The target is a metal-dependent protein hydrolase from flowering plants (Mesangiospermae), or possibly one domain of it. The site lies mostly on loops, with some strand and a little helix, and mixes aromatic side chains with polar and charged ones.

Target sequence: LWQWKLHLFELEQELKTDPLTKYVLYEDERSKGWRVQAVSVAPDRFESRKALPEKWRGMRDDELSKETGIPGCVFIHMSGFIGGNKTYEGALEMARAALKC

The starting binder is a 123-residue nanobody: QVQLQESGGGLVQAGGSLRVSCAASGRSAYNLSMAWFRQAPGKEREFLAAMTLQGLTKYGDSVRGRFTISRDYAKNSVDLQLDGLRPEDTAVYYCAAARRAYPGTSESDYSYWGQGTQVTVSS

A model of the two together, with the target as the first chain:
């Protein structure tokens, strides 16, 4: 659900946990592909806790797959807010690679 | 610099549906809140719906429950699904955008505007 992101911030406040979650993965209903989305620092801010790597932003498809070394990449949004892969496994690899940057 | 391109307008019978789309492009087309307005002849522009980059939404009172805004991040676009259309929904539908963290409801909240797409609802 689109609102789960708002619930994440509420839960972190209620549990007094550090905001450690950097990315969430989900299946896009339209394309059936998978998304890697950066969690924002707060529900009303653009700033991501850890935006997707600048070197990937604005790239698509085969060019992106070559750059990341990960098959099935679809795109990285220019803001670094979100990216896509055709498969769950590819999206997970993208998230893991992004964490190491 | 942001360019907005609307599509999907047309002629539809009352009770019908249309989907209008707006794609954002250009070197500054990131971190955008996007919105739809409409303007019927002789009327002021009316706010319909807005969505922030993160998916927070707001709807105008006159269209609540009939229109649905959604985003396609791969295409950097925003869609407005128009259901239950009535002849009074006939207007030019405009896409607007701004870098904002909340869904603005006023024309002055938006810096970039499309050229509009005509929606005509016949009885």
């Amino acid at each position: 659900l689109w609102q789960w992101k708002l619930h994440l911030f509420e839960l972190e406040q209620e549990l007094k946990t550090d905001p450690l979650t950097k990315y969430v993965l989900y299946e896009d209903e339209r394309s059936k592909g998978w998304r890697v989305q950066a969690v924002s620092v707060a529900p009303d801010r653009f700033e991501s806790r850890k935006a997707l790597p600048e070197k990937w932003r604005g790239m698509r498809d085969d060019e992106l797959s070559k750059e990341t070394g990960i098959p099935g990449c679809v795109f990285i949004h220019m803001s670094g807010f979100i990216g896509g892969n055709k498969t769950y496994e590819g999206a997970l690899e993208m998230a893991r690679a992004a964490l190491k940057c | 610099q942001v360019q907005l391109q609307e599509s999907g307008g047309g002629l539809v019978q009352a009770g019908g549906s249309l989907r209008v789309s707006c794609a954002a492009s250009g070197r500054s087309a990131y971190n955008l809140s996007m919105a739809w307005f409409r303007q019927a002849p002789g009327k002021e522009r009316e706010f319909l719906a807005a969505m922030t980059l993160q998916g927070l939404t707001k709807y105008g009172d006159s269209v609540r429950g009939r229109f649905t805004i959604s985003r396609d991040y791969a295409k950097n676009s925003v869609d407005l699904q128009l259901d239950g259309l009535r002849p009074e929904d006939t207007a030019v539908y405009y896409c607007a955008a701004a870098r904002r963290a909340y869904p603005g409801t006023s024309e002055s909240d938006y810096s970039y505007w499309g050229q509009g797409t005509q929606v005509t609802v016949s009885s």

None of these nanobodies has been made or assayed; every structure and binding outcome is computed. Numbering runs sequentially along each chain, not by an antibody scheme. Swaps are always in the binder, and each candidate is compared with its parent, the best design so far.

## Candidate 1

Tyr30Gly strips a ring from CDR1, and Asp109Glu lengthens an acid in CDR3. The starting nanobody has no reliable placement on the target, so the old contacts are unknown. The pair is predicted to bind better and becomes the parent. Gly30 grazes the target's His77, Met78 and Ser79, while Glu109 has no lasting partner. Removing bulk may let CDR1 approach that loop, though neither swap is tested alone.

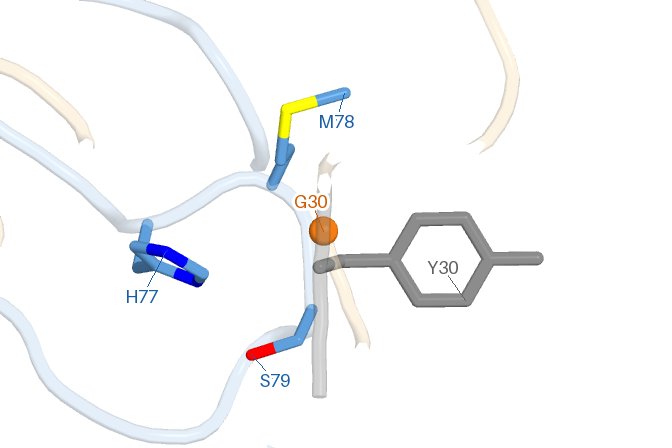
Tyr30Gly beside the target's His77, Met78 and Ser79, with the old side chain gray, the new residue orange and target residues blue. These views use one predicted model apiece and draw its polar contacts as dashes; the text counts only contacts that most of the models share.

## Candidate 2

Next come Ser33Val, Leu53His and Arg100Ala. Leu53, in CDR2, rests against the target's Phe46 and Phe81; Ser33 and Arg100 only brush Phe46. This candidate is predicted to bind far worse, and no dependable complex emerges. A polar imidazole plausibly suits those phenyl rings less well than leucine does.

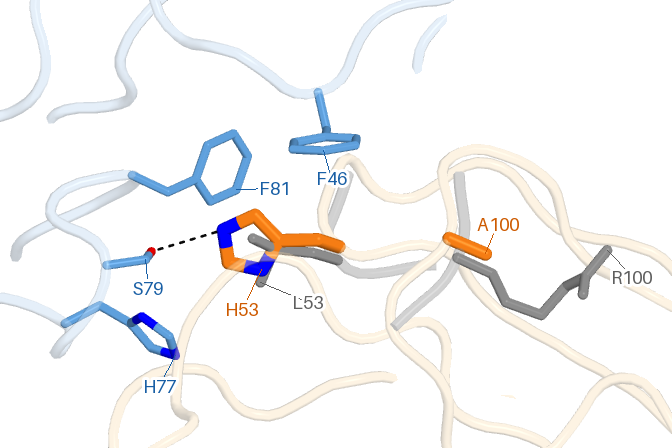
Leu53His and Arg100Ala with the target's Phe46 and Phe81.

## Candidate 3

Gly30Tyr restores the ring beside the target's His77 to Ser79 loop, and Tyr102Asn changes a CDR3 residue with no stable contact. The result is predicted to bind worse and cannot be placed reliably. That echoes the starting design and suggests that tyrosine crowds the loop.

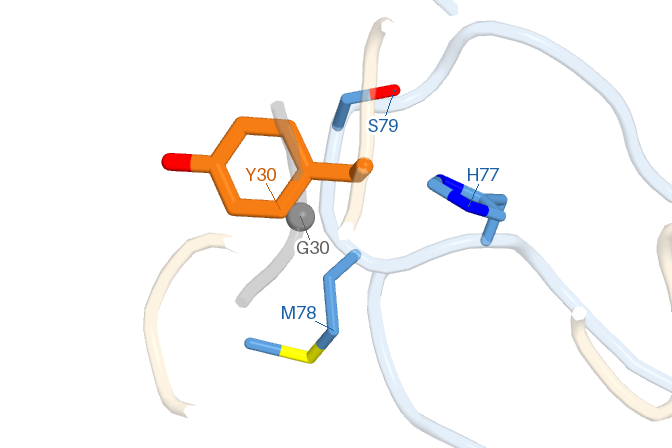
Gly30Tyr near the target's His77, Met78 and Ser79.

## Candidate 4

Both Leu53Val and Leu56Asn fall in CDR2. Leu53 lies on the target's Phe46 and Phe81, whereas Leu56 holds nothing consistently. Predicted binding is far worse, with no settled pose. Valine remains hydrophobic but may be too short to span the rings; Asn56 could also contribute.

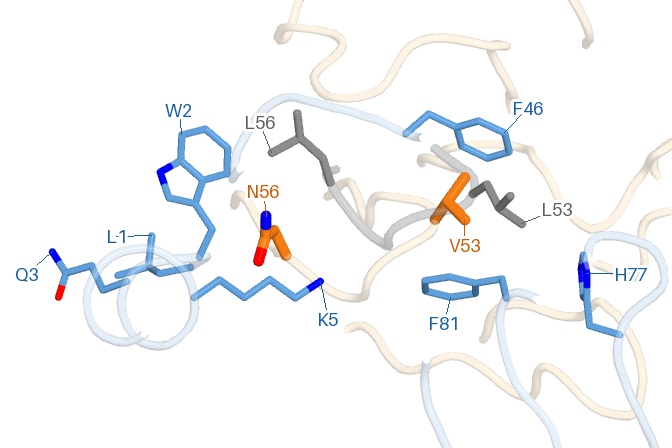
Leu53Val and Leu56Asn with the target's Trp2, Lys5, Phe46 and Phe81.

## Candidate 5

Leu56Ile in CDR2 joins Ala98Val and Tyr102Arg in CDR3, all at positions without persistent target contact. Together they are predicted to bind better, and all three carry forward. Ile56 now skims the target's Trp2 and Val98 its Phe46, while Arg102 finds no regular partner. Such light contacts do not really explain the gain.

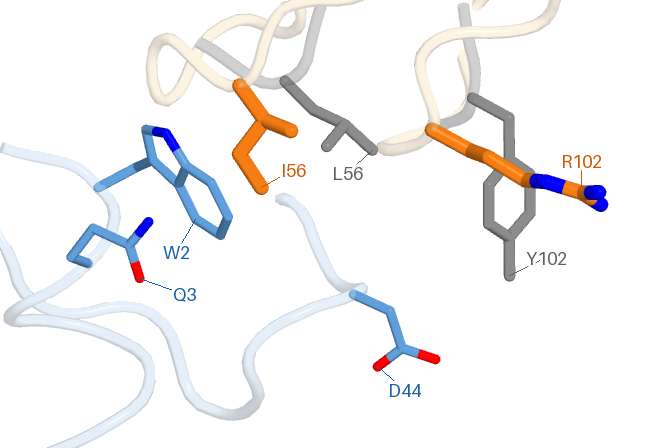
Leu56Ile and Tyr102Arg with the target's Trp2, Gln3 and Asp44.

## Candidate 6

Here the swaps are Leu53Asn, Arg99Phe and Ala101Gln. The old residues surround the target's Phe46: Arg99 grazes it, Leu53 lies against it and Phe81, and Ala101 against it and Arg45. The candidate is predicted to bind far worse and loses its defined pose. An amide in place of leucine between aromatic rings is a likely cost, though not an isolated one.

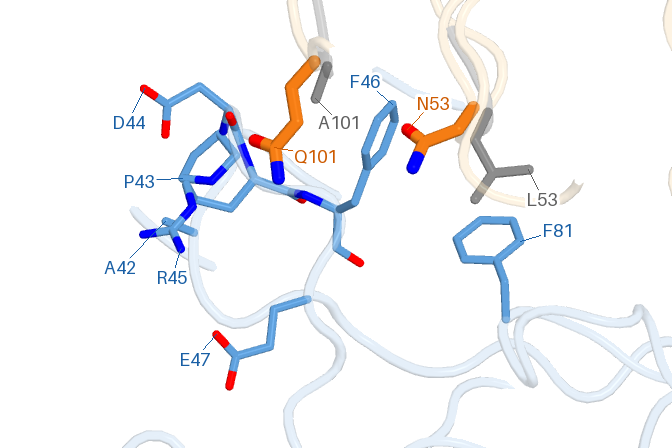
Ala101Gln and Leu53Asn, overlaid on the parent's pose, with the target's Arg45, Phe46 and Phe81.

## Candidate 7

Gly30His and Ser33Thr enlarge CDR1 residues that lightly touch the target's Met78 loop and Phe46, respectively. This version is predicted to bind worse. His30 presses on the target's Met78 and Ser79, but Thr33 has no firm contact and the binder's framework Asn76 leaves Met78. Histidine may simply displace existing packing.

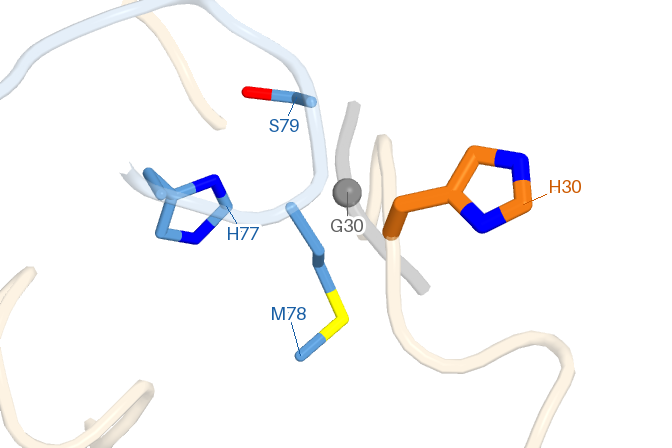
Gly30His beside the target's His77, Met78 and Ser79.

## Candidate 8

Ser28Asp in CDR1 and Ser111Asp in CDR3 replace serines that do not engage the target. The more acidic nanobody is predicted to bind better and takes over as parent. Neither aspartate gains a partner, so contacts leave the improvement unexplained. The binder's Asn76 again leaves the target's Met78, making that loss a weak explanation for candidate 7.

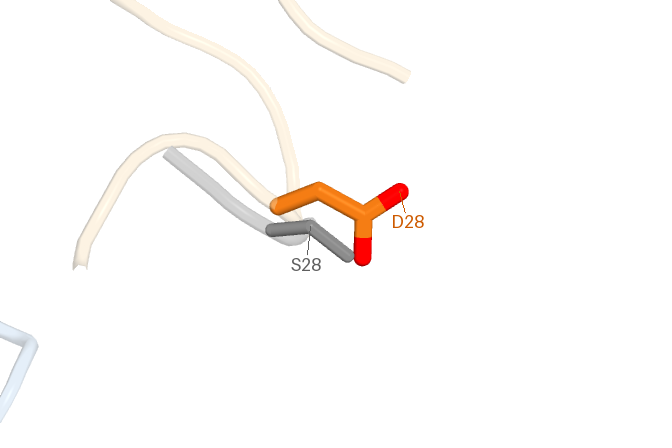
Ser28Asp, with no target residue near enough to draw.

## Candidate 9

Gln54Arg is paired with Ala101Asp. Gln54, in CDR2, hydrogen-bonds through its backbone to the target's Lys5, bonds to the target's Arg45 backbone, and lies against its Phe46 and Phe81. Ala101 rests on the target's Arg45 and Phe46. The combination is predicted to bind worse.

Arg54 hydrogen-bonds to the target's Ser48 and the backbone of Ala38 and Phe46, and contacts its Ser40, Phe46 and Phe81. Asp101 stays on the target's Phe46 and bonds to its backbone, but gives up Arg45. The binder's Ala29 reaches the target's Met78, while Leu53 slips off the target's Phe46. That lost packing, or an acid near the target's Asp44, may outweigh the new bonds.

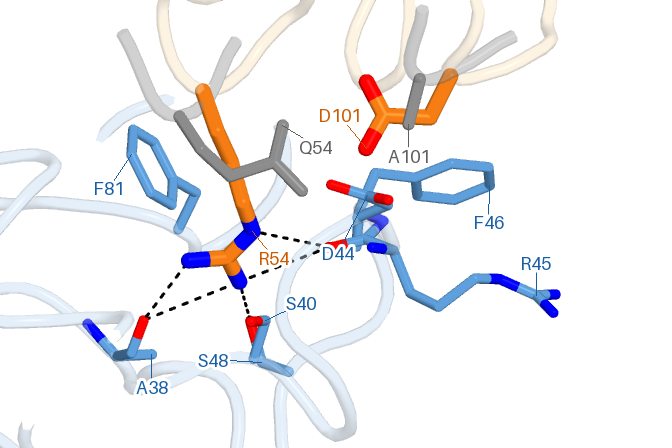
Gln54Arg and Ala101Asp with the target's Ala38, Asp44, Arg45, Phe46 and Ser48.

## Candidate 10

Leu32Asn and Ile56Thr make two hydrophobic positions polar. Leu32 just reaches the target's Phe46, and Ile56 in this parent its Pro43. Binding is predicted to be far worse, with no trustworthy placement. Those faint contacts hardly account for it; perhaps Leu32 supports the shape of CDR1.

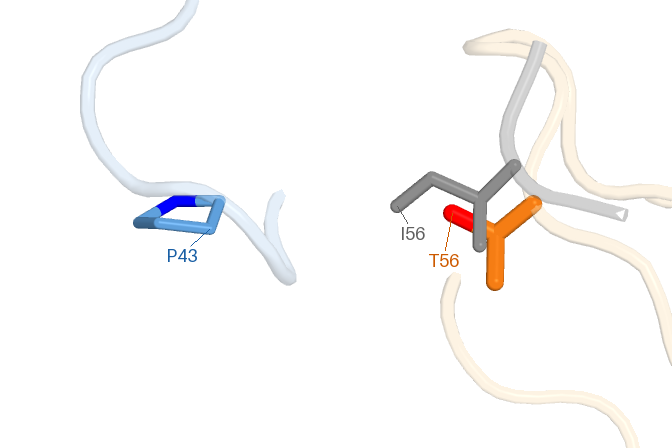
Ile56Thr beside the target's Pro43.

## Candidate 11

Asn31Ser, Leu53Ile and Arg100Asn all border the target's Phe46. Asn31 and Leu53 sit against it, Leu53 also meets the target's Phe81, and Arg100 makes glancing contact. This set is predicted to bind far worse, and the pose becomes uncertain. Since isoleucine matches leucine in size, branching may matter at 53, although shortening Asn31 could be just as costly.

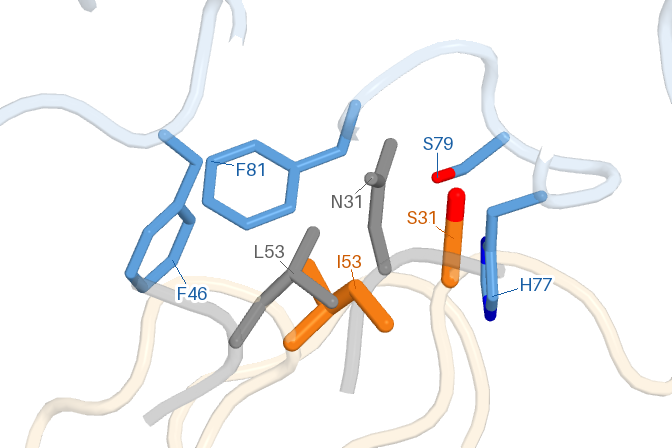
Leu53Ile and Asn31Ser with the target's Phe46, Ser79 and Phe81.

## Candidate 12

In CDR1, Gly26Glu and Leu32Ser replace residues that brush the target's Met78 and Phe46, respectively. The candidate is predicted to bind far worse. Glu26 has no stable partner, and Ser32 still brushes Phe46. However, the binder's Asn31 and Tyr73 come off the target's Phe46 and His77, while its Ser70 and Asp79 form a hydrogen bond and a salt bridge with the target's Arg30. The nanobody seems to shift, consistent with a structural role for Leu32 or Gly26.

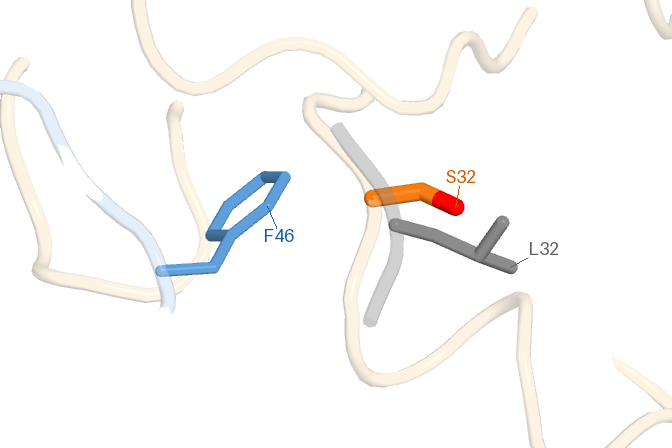
Leu32Ser beside the target's Phe46.

## Candidate 13

Asn31Phe, Gln54Tyr and Ala101Met add bulk at positions already against the target's Phe46, with Gln54 also supplying hydrogen bonds. The outcome is far worse predicted binding. Phe31 contacts the target's Phe46 and Ser79, and Met101 covers its Asp44 to Phe46, but Tyr54 keeps only the target's Phe81. In the framework, Asn76 regains the target's Met78 and Ala74 loses a backbone hydrogen bond to the target's Arg60. Extra packing apparently cannot replace the polar anchoring at 54.

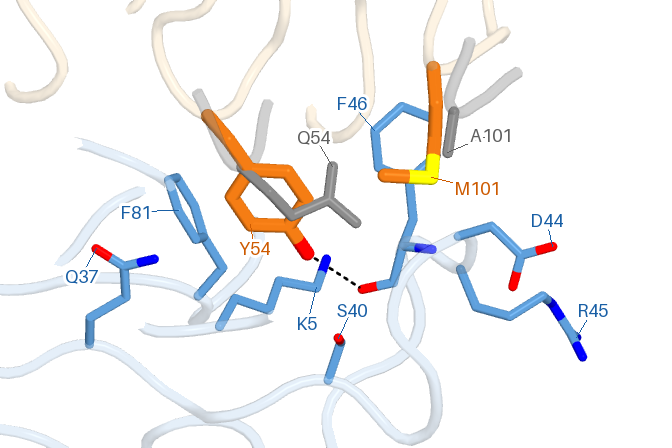
Gln54Tyr and Ala101Met with the target's Asp44, Arg45, Phe46 and Phe81.

## Candidate 14

Gly30Asp puts an acid by the target's Met78 loop, while Leu53Tyr and Gln54Phe replace the pair lying on its Phe46 and Phe81. This nanobody is predicted to bind far worse and has no convincing docked position. The added rings may overfill the space, and phenylalanine has no side-chain hydrogen bonds to offer.

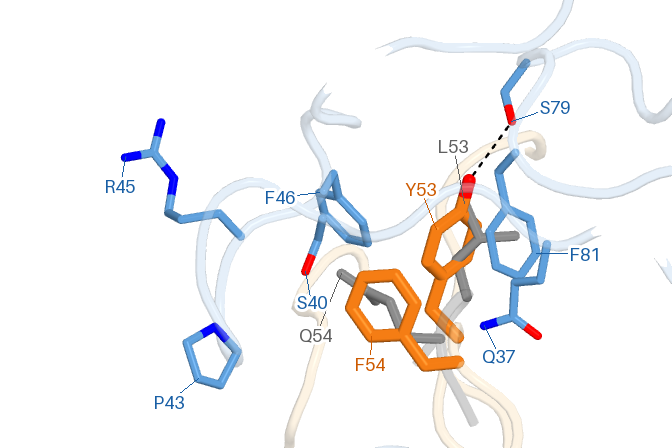
Gln54Phe and Leu53Tyr with the target's Arg45, Phe46 and Phe81.

## Candidate 15

Asn31Met and Ser33Gly alter the side of CDR1 facing the target's Phe46, which Asn31 meets closely and Ser33 marginally. They are predicted to bind far worse, leaving no reliable complex to inspect. Methionine may fit poorly where the compact amide sits, or glycine may loosen the loop.

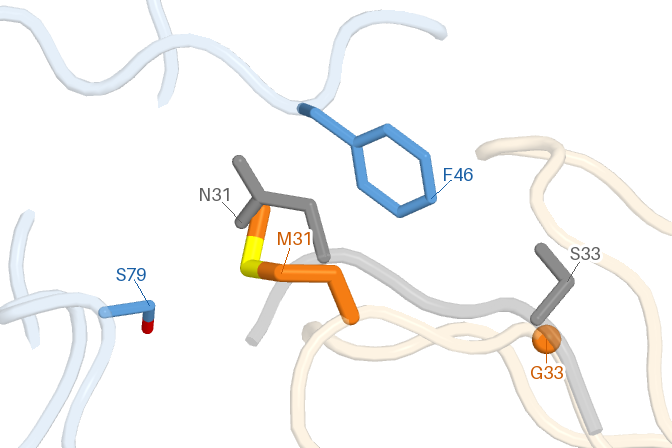
Asn31Met and Ser33Gly with the target's Phe46 and Ser79.

## Candidate 16

Gln54Arg returns, now with Ile56Gly and Ala101Tyr. In the parent, Gln54 bonds to the target's Lys5 and Arg45 and lies on its Phe46 and Phe81; Ile56 grazes the target's Pro43, and Ala101 rests on its Arg45 and Phe46. The trio is predicted to bind better and becomes the parent.

Arg54 hydrogen-bonds to the target's Ser48 and the backbone of Ala38, Arg45 and Phe46, while lying along its Ser40 and Phe81. Gly56 makes no lasting contact. Tyr101 covers the target's Asp44, Arg45 and Phe46, and the inherited Arg102 now forms a salt bridge with that Asp44. The binder's Ala29 and Asn76 close on the target's Met78, although Ala74 loses its bond to the target's Arg60.

A guanidinium group is well suited to exposed backbone carbonyls. Yet candidate 9 also carries Arg54, so the gain probably depends on its company: a ring instead of an acid at 101, added flexibility at 56, or both.

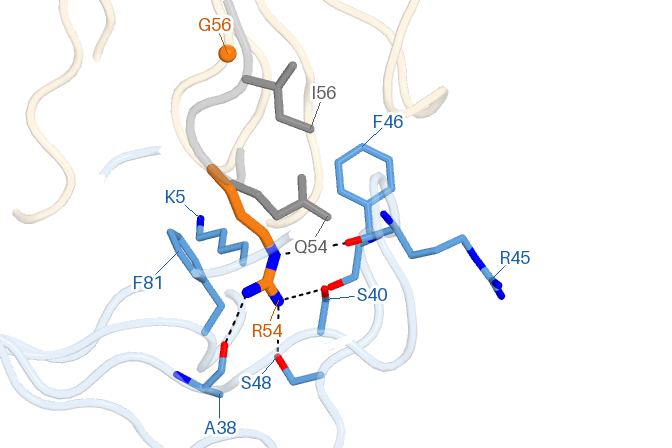
Gln54Arg and Ile56Gly with the target's Ala38, Ser40, Arg45, Phe46, Ser48 and Phe81.

## Candidate 17

Gly30His fills the space by the target's Met78 loop, and Tyr101His shrinks the ring covering its Asp44 to Phe46. This candidate is predicted to bind far worse. His101 retains those contacts and adds a hydrogen bond to the target's Asp44 backbone. His30 meets the target's Met78, which the binder's Ala29 and Asn76 both leave. The framework's Ala74 and Ser70 bond to the target's Arg60 and Arg30, respectively, but the binder's Arg19 comes close to that like-charged Arg30. Bulk at binder position 30 may be pushing the nanobody into a poorer orientation, though His101 could share the cost.

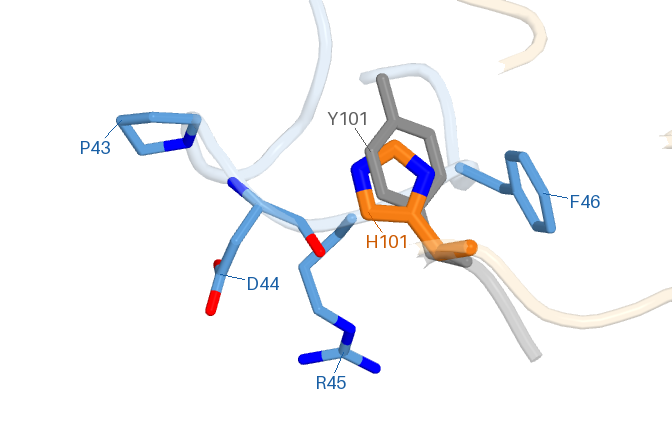
Tyr101His with the target's Pro43, Asp44, Arg45 and Phe46.

## What the target wants

Candidate 16 is the best design, predicted to bind far better than the start and with a confidently modelled interface. It differs from the start by Ser28Asp, Tyr30Gly, Gln54Arg, Leu56Gly, Ala98Val, Ala101Tyr, Tyr102Arg, Asp109Glu and Ser111Asp.

Final sequence: QVQLQESGGGLVQAGGSLRVSCAASGRDAGNLSMAWFRQAPGKEREFLAAMTLRGGTKYGDSVRGRFTISRDYAKNSVDLQLDGLRPEDTAVYYCAAVRRYRPGTSESEYDYWGQGTQVTVSS

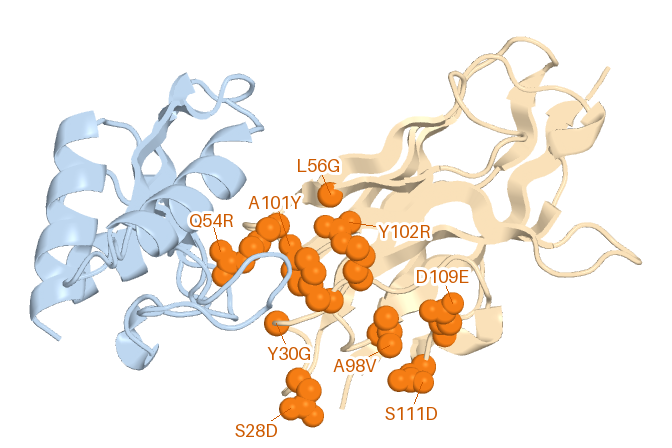
The final complex, with the target pale blue, the binder pale orange and side chains that differ from the start as orange spheres.

The predictions favor a binder that encloses the target's Phe46 and Phe81 and hydrogen-bonds to the nearby backbone. On the binder, that means a compact Asn31, leucine's particular shape at 53, a long hydrogen-bond donor in Arg54, and a broad Tyr101, with Arg102 alongside to meet the target's Asp44. The framework contributes too: Tyr73 lies against the target's Phe75, His77, Phe81 and Ile82, and Ala74 against its Phe75. Asn76 bonds to the target's His77 and shares its Met78 with the binder's Ala29.

Because swaps always arrive in groups, single-position preferences remain inferences. Still, the predictions favor keeping glycine at binder position 30 and leucine at 32, despite their slight contacts. They disfavor bulk at 30, polar residues at 32, aromatic rings at 54, and every replacement tried for Asn31 or Leu53.